The target is sporulation protein YabP from a Bacillota bacterium.

Target sequence, possibly one domain of the protein: MLDDRKRVSTPFQHKLTITEREAVVVDGVNNVESFDDQEVILETTSGMLILHGREFHIKQLNLDQGNLIIEGYVMGLEYAEEMGKKARGFLERLFK

Starting nanobody, numbered sequentially along the chain: QVQLVESGGGSVQAGGSLRLSCAASGSISSILLVGWFRQAPGKEREGVAALEPLLGKTYYANSVKGRFTVSLDNAKNTVYLQMNSLKPEDTALYYCAASSELDIKRLKPSLYNYWGQGTQVTVSA

This is the structural model for those sequences.
């Protein structure tokens, strides 16, 4: 997507499916806030979702449908209600 | 399907500048990575620069850092490569490429699904 405007009108329910800790399908995705091979941060219709792991690879992202497919080894996940200076400080403390 | 059309290639003296353009059309909402690659005669195609449209992050080969800048114009669905301080070794066929996938190896040609036809850049001493 070359247009980085936020998609706001998706009616999709948030759902997270993790298969064998190696494949992650996420529905209800409004935006990808951050991505690298060990951490993915997503804005979802149910809050900010943080995925932790190794060798993350985005196989597909469709923001019009709110769908994301990630491959990689999943080590953990948590939800945070906002993403700002406080939320990033919280995430940094979790990784120490 | 995504179509990529490069333009802006040409001949320039060493030390000069060129700006390449890559216009994208088609199913571009799925594109997570856009890159510039180059291939000189007798050499392997190599990554030059890449940009993540969603996050705005940019990546550069060591050989072009500080001289080349990749940027995006969302309104025109066009990615640019500004090439400054050009050297004869920058002479190559330059390709725009795009990927619907993303991983850590942003400059690896095998990550990219879609390719343009290439535009020639020739830098004379």
């Amino acid at each position: 997507m070359l247009d980085d405007r936020k998609r706001v009108s998706t009616p999709f329910q948030h759902k997270l499916t993790i298969t064998e800790r190696e494949a992650v399908v996420v529905d209800g995705v409004n935006n990808v806030e951050s991505f690298d091979d060990q951490e993915v941060i997503l804005e979802t219709t149910s809050g900010m979702l943080i995925l932790h792991g190794r060798e993350f690879h985005i196989k597909q992202l469709n923001l019009d449908q709110g769908n994301l497919i990630i491959e990689g080894y999943v080590m953990g996940l948590e939800y945070a209600e906002e993403m700002g200076k406080k939320a990033r400080g919280f995430l940094e403390r979790l990784f120490k | 399907q995504v179509q990529l059309v490069e333009s802006g290639g040409g001949s320039v003296q060493a030390g000069g500048s060129l700006r390449l353009s890559c216009a994208a059309s088609g199913s571009i909402s799925s594109i997570l990575l856009v890159g510039w690659f180059r291939q000189a005669p007798g050499k392997e195609r190599e990554g030059v620069a890449a940009l993540e449209p969603l996050l705005g992050k940019t990546y550069y080969a060591n050989s072009v850092k500080g001289r080349f800048t990749v940027s995006l114009d969302n309104a025109k669905n066009t990615v640019y490569l500004q090439m400054n301080s050009l050297k004869p070794e920058d002479t190559a066929l330059y390709y725009c490429a795009a990927s619907s996938e993303l991983d850590i190896k942003r400059l690896k040609p095998s990550l990219y699904n879609y390719w343009g036809q290439g535009t020639q850049v020739t830098v004379s001493a």

The structures and binding effects described here are computed predictions rather than measurements.

## Round 1: R106→P

R106, in the binder's CDR3 loop, only grazes the target's F35. What does R106→P do?

Prediction: The variant scores below the starting design, which remains the baseline. The model finds no reliable pose for it. Proline removes a long, positively charged side chain and restricts the backbone, and either change could matter more than the faint contact suggests.

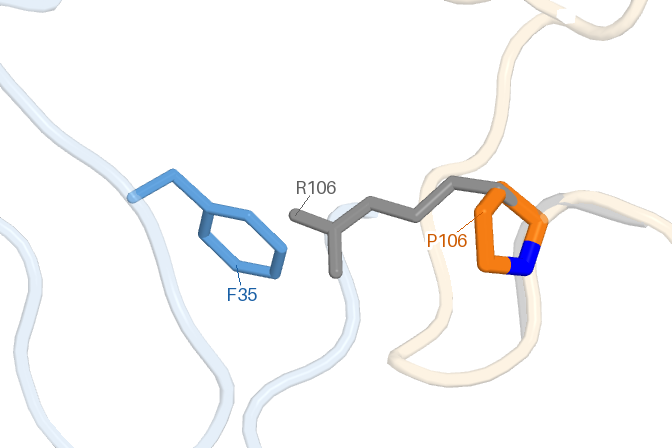
R106→P is laid onto the baseline's pose near target F35, with the old side chain gray, the new one orange and target residues blue. Only one of the repeated predictions is pictured each time, with dashes for its possible hydrogen bonds; a bond that most other predictions lack is treated as absent in the text.

## Round 2: P53→V

The binder's P53 sits in CDR2 and has no consistent contact with the target. How does P53→V fare?

Prediction: It scores about level with the baseline and is not kept. Valine makes no lasting contact either, and the loop appears to manage without proline's rigid ring.

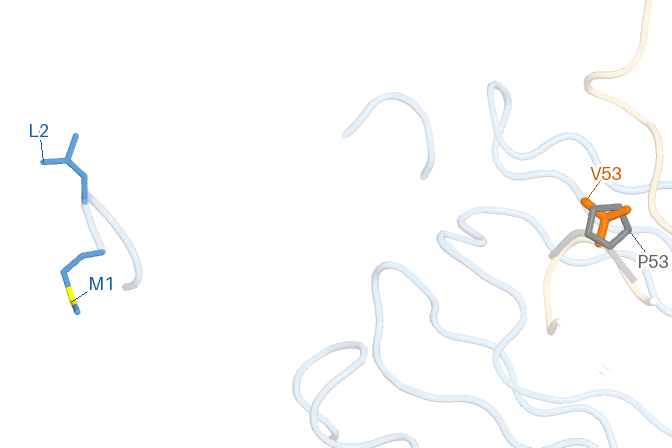
P53→V is shown with target M1 and L2.

## Round 3: L102→N

In CDR3, L102 packs against the target's F35 and I58, and its backbone forms a hydrogen bond with that of I58. What follows from L102→N?

Prediction: By the model, this variant is less likely to bind, and the baseline stands. No dependable pose emerges. Asparagine can still offer the backbone bond, so the likelier problem is a polar amide placed against two hydrophobic side chains.

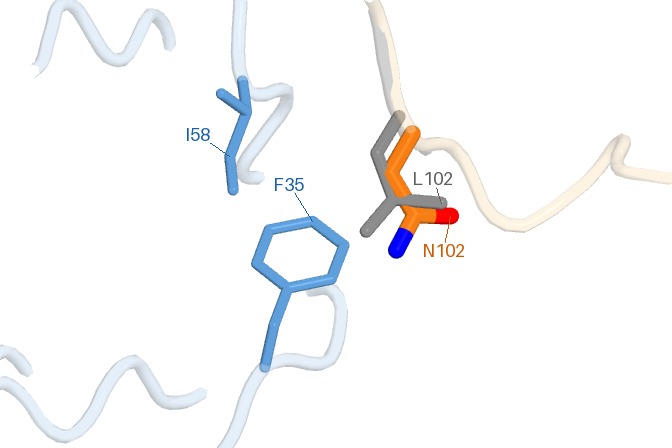
L102→N is overlaid on the baseline's pose with target F35 and I58.

## Round 4: S100→A

S100 of CDR3 brushes the target's I58, K59 and Q60. What is the effect of S100→A?

Prediction: The score is essentially unchanged, so serine stays. Alanine lightly touches target K59 and Q60, and the lost hydroxyl seems to have contributed little.

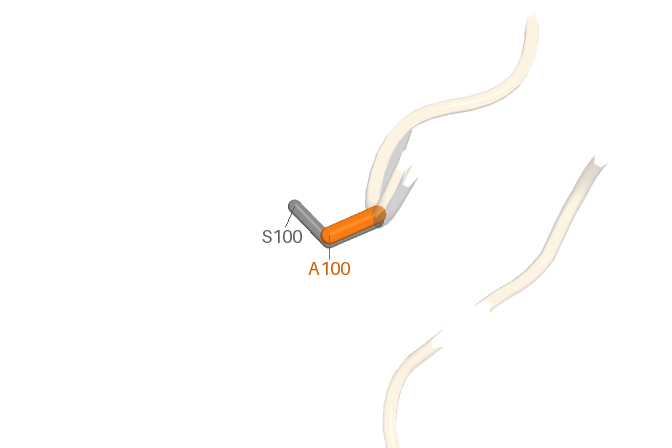
S100→A is shown with no target residue close enough to draw.

## Round 5: I104→S

The binder's I104, also in CDR3, rests against D37 in a target loop. How does I104→S compare?

Prediction: This design scores above the baseline and takes its place. Serine still lies against target D37. A small, polar side chain is probably a better neighbor for a charged carboxylate than a bulky hydrocarbon is.

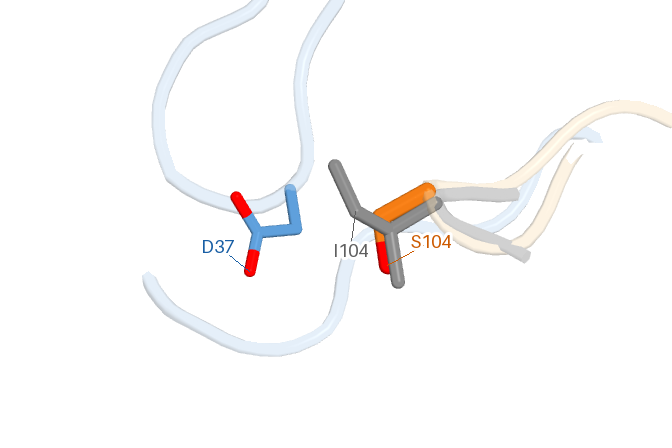
I104→S is shown beside target D37.

## Round 6: L102→P

L102 meets target F35 and I58 with its side chain and bonds to I58 through its backbone. What happens with L102→P?

Prediction: The variant falls far below the baseline and is dropped. The model cannot place it with confidence. Proline lacks both a backbone NH and leucine's reach, so it may disturb the backbone pairing and the hydrophobic packing at once.

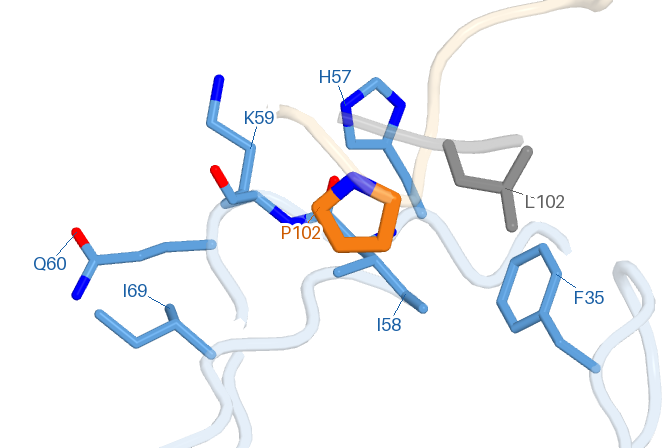
L102→P is laid onto the baseline's pose among target F35, H57, I58, K59, Q60 and I69.

## Round 7: E101→P

E101 in CDR3 lies against the target's H57 and K59, forming a hydrogen bond with the histidine and a salt bridge with the lysine. Where does E101→P leave the design?

Prediction: It is much less likely to bind, by the model, and glutamate is retained. No convincing pose is found. Proline cannot replace the polar interactions, and it may also distort the backbone next to binder L102.

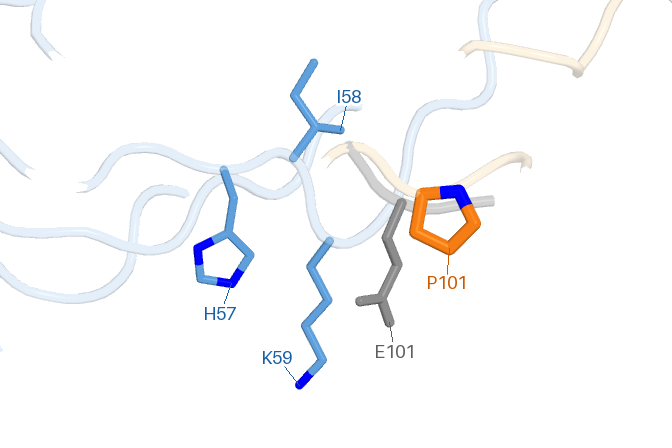
E101→P is shown with target H57, I58 and K59.

## Round 8: L55→I + S100→T

The binder's L55, in CDR2, packs against target S34, while its S100 skims target I58, K59 and Q60. What comes of L55→I + S100→T?

Prediction: The pair scores above the baseline, and both edits are carried forward. I55 spreads across V32, E33, S34 and F35 of a target strand, while T100 keeps the light contacts serine had. Elsewhere, binder L54 gains contact with target L63, and binder R106 forms a hydrogen bond to the backbone of target F35. Isoleucine's branched shape may fit the strand better, but the edits arrive together and neither can be credited alone.

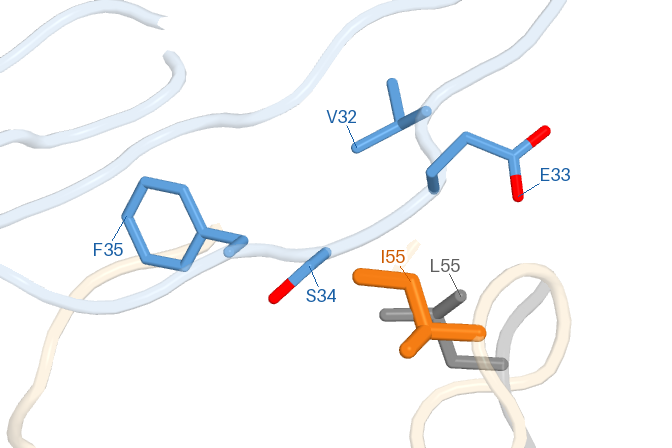
The L55→I edit is shown with target V32, E33, S34 and F35.

## Round 9: V34→L

The binder's V34, in CDR1, makes no regular contact with the target. What does V34→L bring?

Prediction: The two designs score about the same, and the baseline keeps valine. Leucine does not engage the target either, so this modest increase in size seems tolerated without adding to the interface.

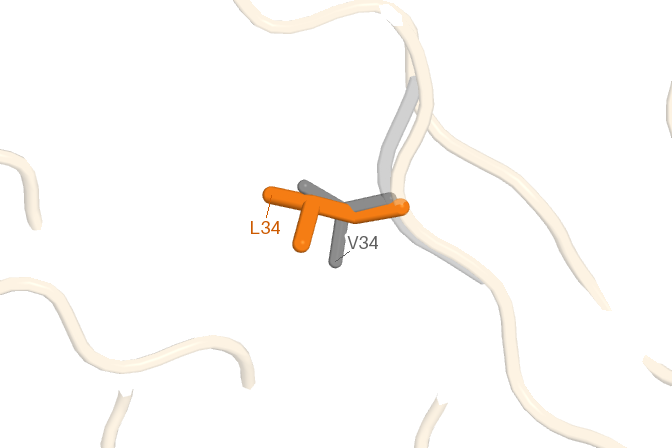
V34→L is shown without target residues, as none is near enough.

## Round 10: E101→T

E101 holds target H57 by a hydrogen bond and target K59 by a salt bridge. How does the design respond to E101→T?

Prediction: Its score lands far below the baseline's, and the edit is discarded. The model settles on no trustworthy pose. Threonine can form hydrogen bonds, but it is short and uncharged, which suggests that polarity alone is not enough here.

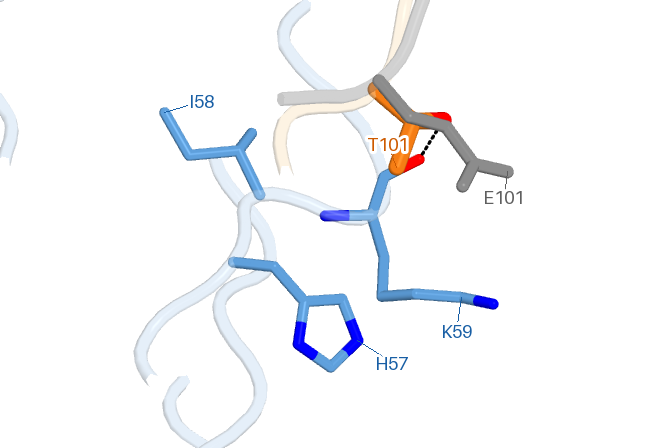
E101→T is shown near target H57, I58 and K59.

## Round 11: D103→S

D103 in CDR3 packs against the target's H57 and forms a hydrogen bond with it. What is the result of D103→S?

Prediction: The model rates this variant more likely to bind, and it becomes the baseline. S103 still touches target H57 but loses the hydrogen bond, so the contacts do not explain the gain. One possibility is that removing a negative charge helps near binder E101 and the target's acidic D36 and D37.

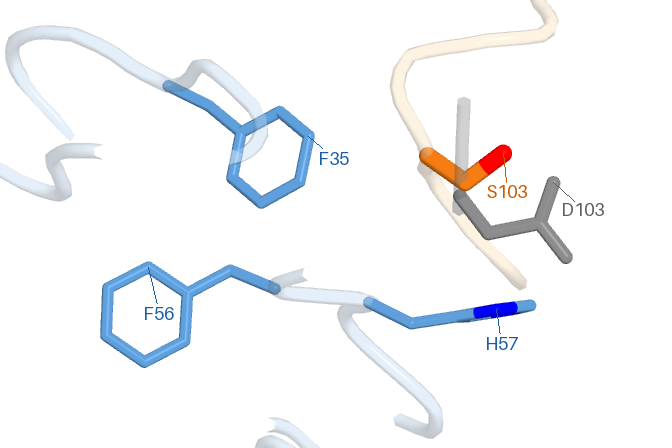
D103→S is shown with target F35, F56 and H57.

## Round 12: E101→A

In the current baseline, E101 bonds to target H57 and both packs and pairs its charge with target K59. What does E101→A do?

Prediction: Alanine scores far below glutamate and is set aside. The complex has no well-defined pose. Because alanine is easy on the backbone and unlikely to clash, the result points to the loss of glutamate's own interactions.

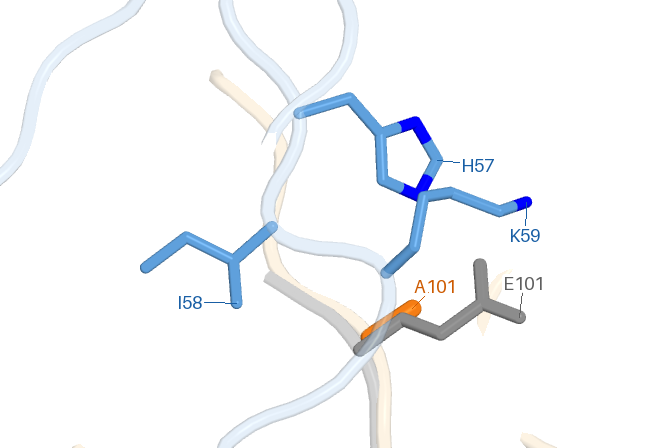
E101→A is overlaid on the baseline's pose with target H57, I58 and K59.

## Round 13: E101→M

E101 reaches target H57 and K59 with a carboxylate at the end of a flexible side chain. How does E101→M fare?

Prediction: Binding is much less likely, by the model, so the baseline holds. No reliable placement is found. Methionine has comparable length and flexibility but no charge, so reach without the carboxylate appears insufficient.

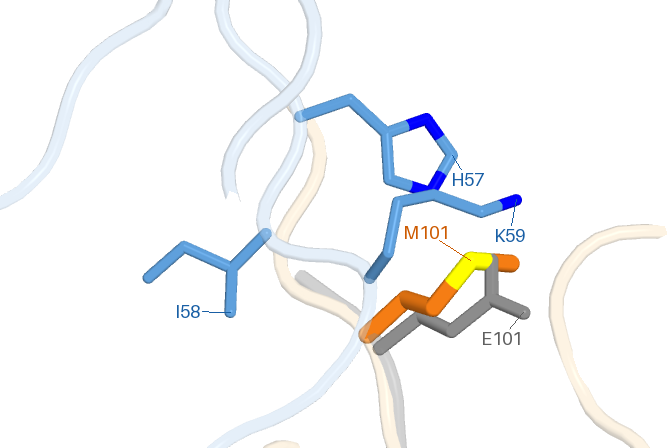
E101→M is laid onto the baseline's pose beside target H57, I58 and K59.

## Round 14: E101→M + L102→E

The binder's E101 engages target H57 and K59, and its neighbor L102 packs against target F35 and I58. What happens with E101→M + L102→E?

Prediction: The combination scores far below the baseline, and neither edit is kept. The pose is uncertain. Moving the glutamate along by one position probably points its charge at hydrophobic residues instead of target K59. E101→M is already very costly alone, so the share due to L102→E is unknown.

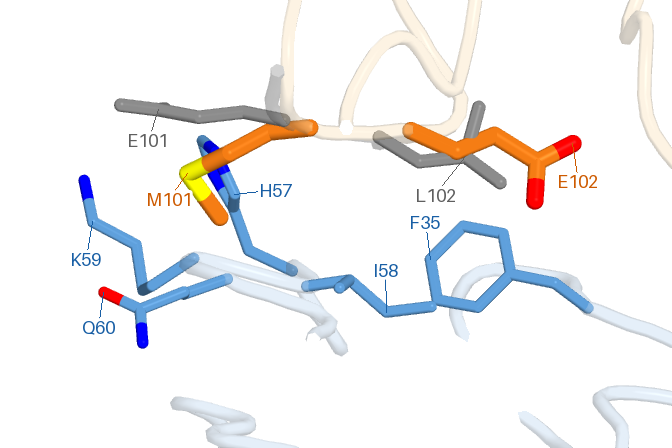
E101→M + L102→E is overlaid on the baseline's pose with target F35, H57, I58, K59 and Q60.

## Round 15: S104→M

The binder's S104 sits against target D37. How does S104→M compare?

Prediction: Methionine scores below serine, which stays. M104 still contacts target D37, but a salt bridge that the baseline makes between binder R106 and target D36 disappears. As with the original isoleucine, a larger nonpolar side chain seems ill suited to this acidic spot, and it may shift the loop enough to separate that pair.

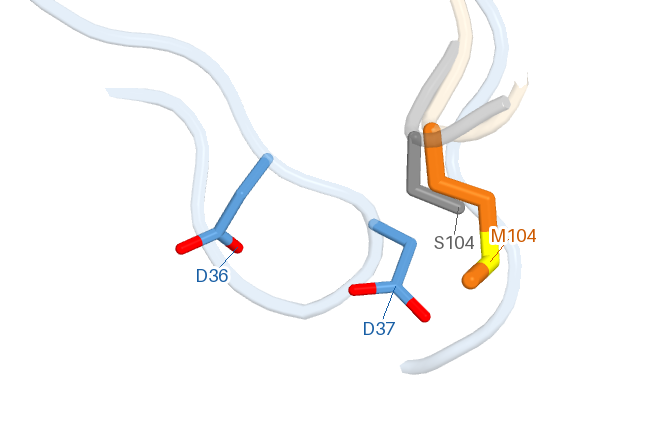
S104→M is shown with target D36 and D37.

## Round 16: E101→H + L102→V

E101 makes polar contacts with target H57 and K59, while L102 lies on target F35 and I58 and pairs with the I58 backbone. What follows from E101→H + L102→V?

Prediction: By the model, the variant is far less likely to bind, and the baseline is unchanged. It cannot be positioned with confidence. Histidine offers target K59 no negative charge, and valine may be too short to match leucine's packing. The two effects cannot be separated here.

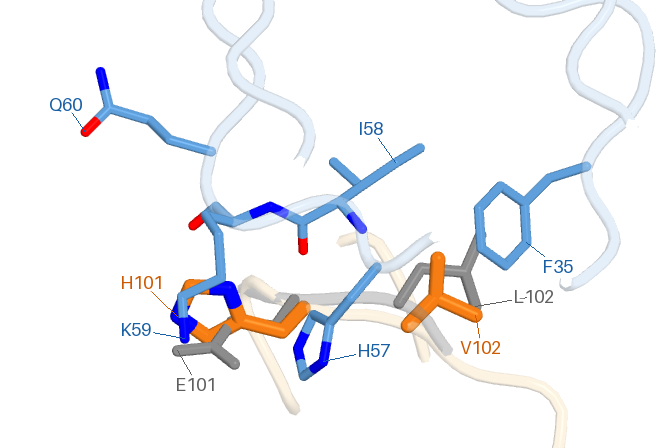
E101→H + L102→V is laid onto the baseline's pose with target F35, H57, I58, K59 and Q60.

## Round 17: S104→T

S104 touches the target at D37, next to D36. What is the effect of S104→T?

Prediction: The design scores below the baseline, and serine is retained. T104 keeps the contact with target D37, but binder R106 again loses its salt bridge to target D36. Binder N74 gains packing against target M1 and a hydrogen bond to the backbone of target L2, evidently without making up the difference. Threonine preserves the hydroxyl, so small size or lack of branching probably matters here, beyond polarity.

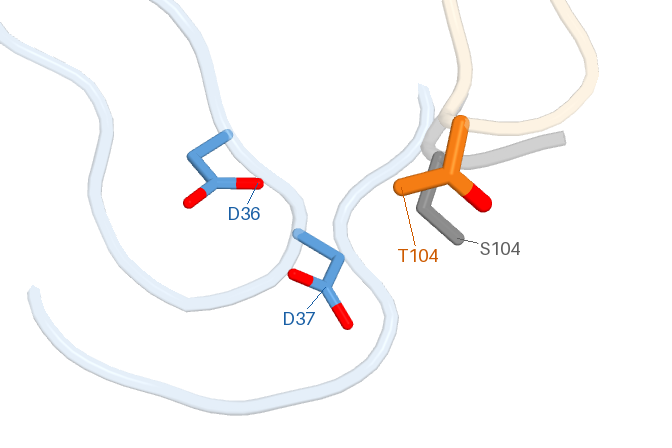
S104→T is shown beside target D36 and D37.

## Round 18: L32→R + L102→V

The binder's L32, in CDR1, packs against target I58 and L61, and its L102 meets the same I58 along with F35. What comes of L32→R + L102→V?

Prediction: This pair ends up far below the baseline and is not adopted. The model gives no firm pose. Arginine brings a charge to a hydrophobic patch while valine shortens the other side chain covering it. Either could be responsible, since neither is tested alone.

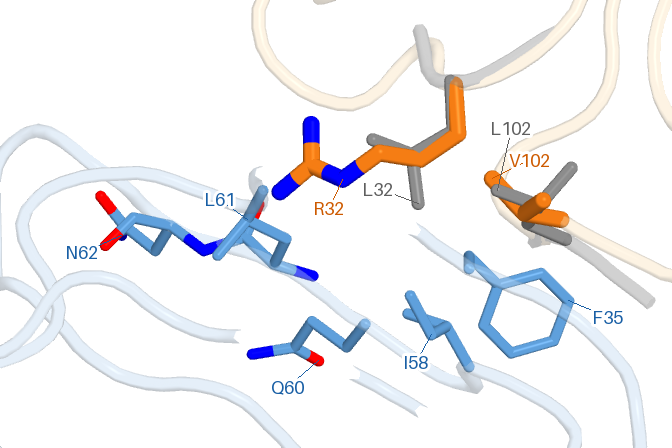
L32→R + L102→V is overlaid on the baseline's pose with target F35, I58, Q60, L61 and N62.

## Round 19: I55→F

I55 in CDR2 lies across the target's V32, S34 and F35. How does I55→F fare?

Prediction: The model finds it much less likely to bind, and isoleucine stays. F55 touches the same target residues, but binder L54 loses its packing on target V32, and the salt bridge from binder R106 to target D36 is gone. The aromatic ring may be too bulky for a site that accepts leucine and isoleucine, nudging neighboring contacts out of place.

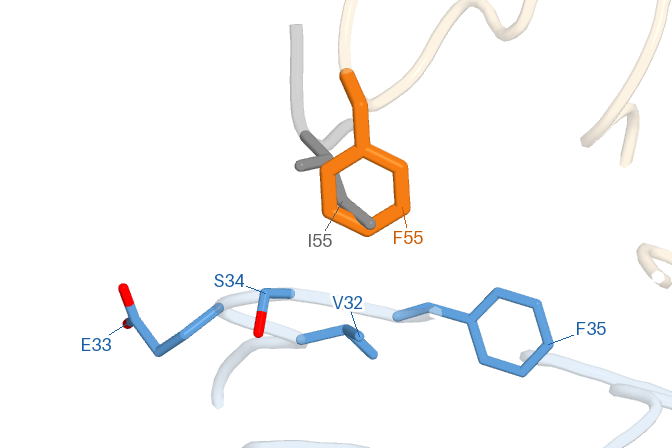
I55→F is shown with target V32, E33, S34 and F35.

## The best design and what the target wants

The best design is the baseline set in round 11, carrying L55→I + S100→T + D103→S + I104→S. It scores far above the starting nanobody, and its interface is predicted with confidence.

Final sequence: QVQLVESGGGSVQAGGSLRLSCAASGSISSILLVGWFRQAPGKEREGVAALEPLIGKTYYANSVKGRFTVSLDNAKNTVYLQMNSLKPEDTALYYCAASTELSSKRLKPSLYNYWGQGTQVTVSA

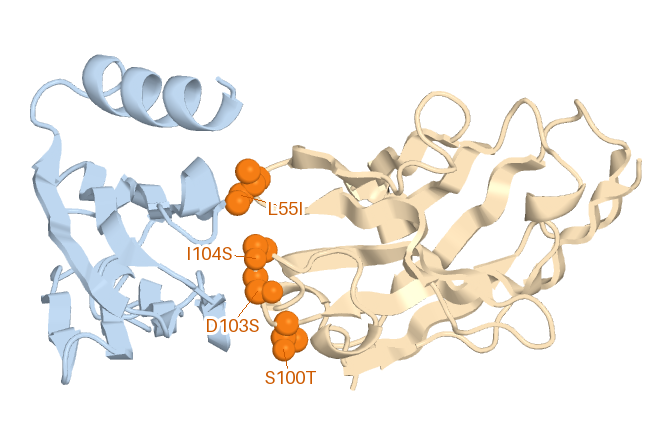
The whole final complex is shown with the target pale blue, the binder pale orange and the side chains that differ from the start as orange spheres.

The predictions favor an interface centered on binder positions 101 and 102. Glutamate at 101 forms a hydrogen bond with target H57 and a salt bridge with target K59, and every replacement tried is very costly. Leucine at 102 packs against target F35 and I58 while pairing with the I58 backbone. Asparagine and proline both score lower there.

Aliphatic side chains surround this center. Binder L32 covers target I58 and L61, binder L54 meets target V32 and L63, and binder I55 lies along target V32, S34 and F35. The evidence for the two leucines rests mainly on modelled contacts, as neither is edited alone.

Further along CDR3, the model prefers small serines at 103 and 104, against target H57 and D37 respectively. It also favors keeping R106, which bonds to the backbone of target F35 and pairs with target D36. The substitutions tried singly at binder positions 34, 53 and 100 make little difference.

Going by these predictions, a design should avoid losing the carboxylate at 101, placing proline at 101, 102 or 106, putting polar groups against the hydrophobic patch, and adding bulk at 55 or 104.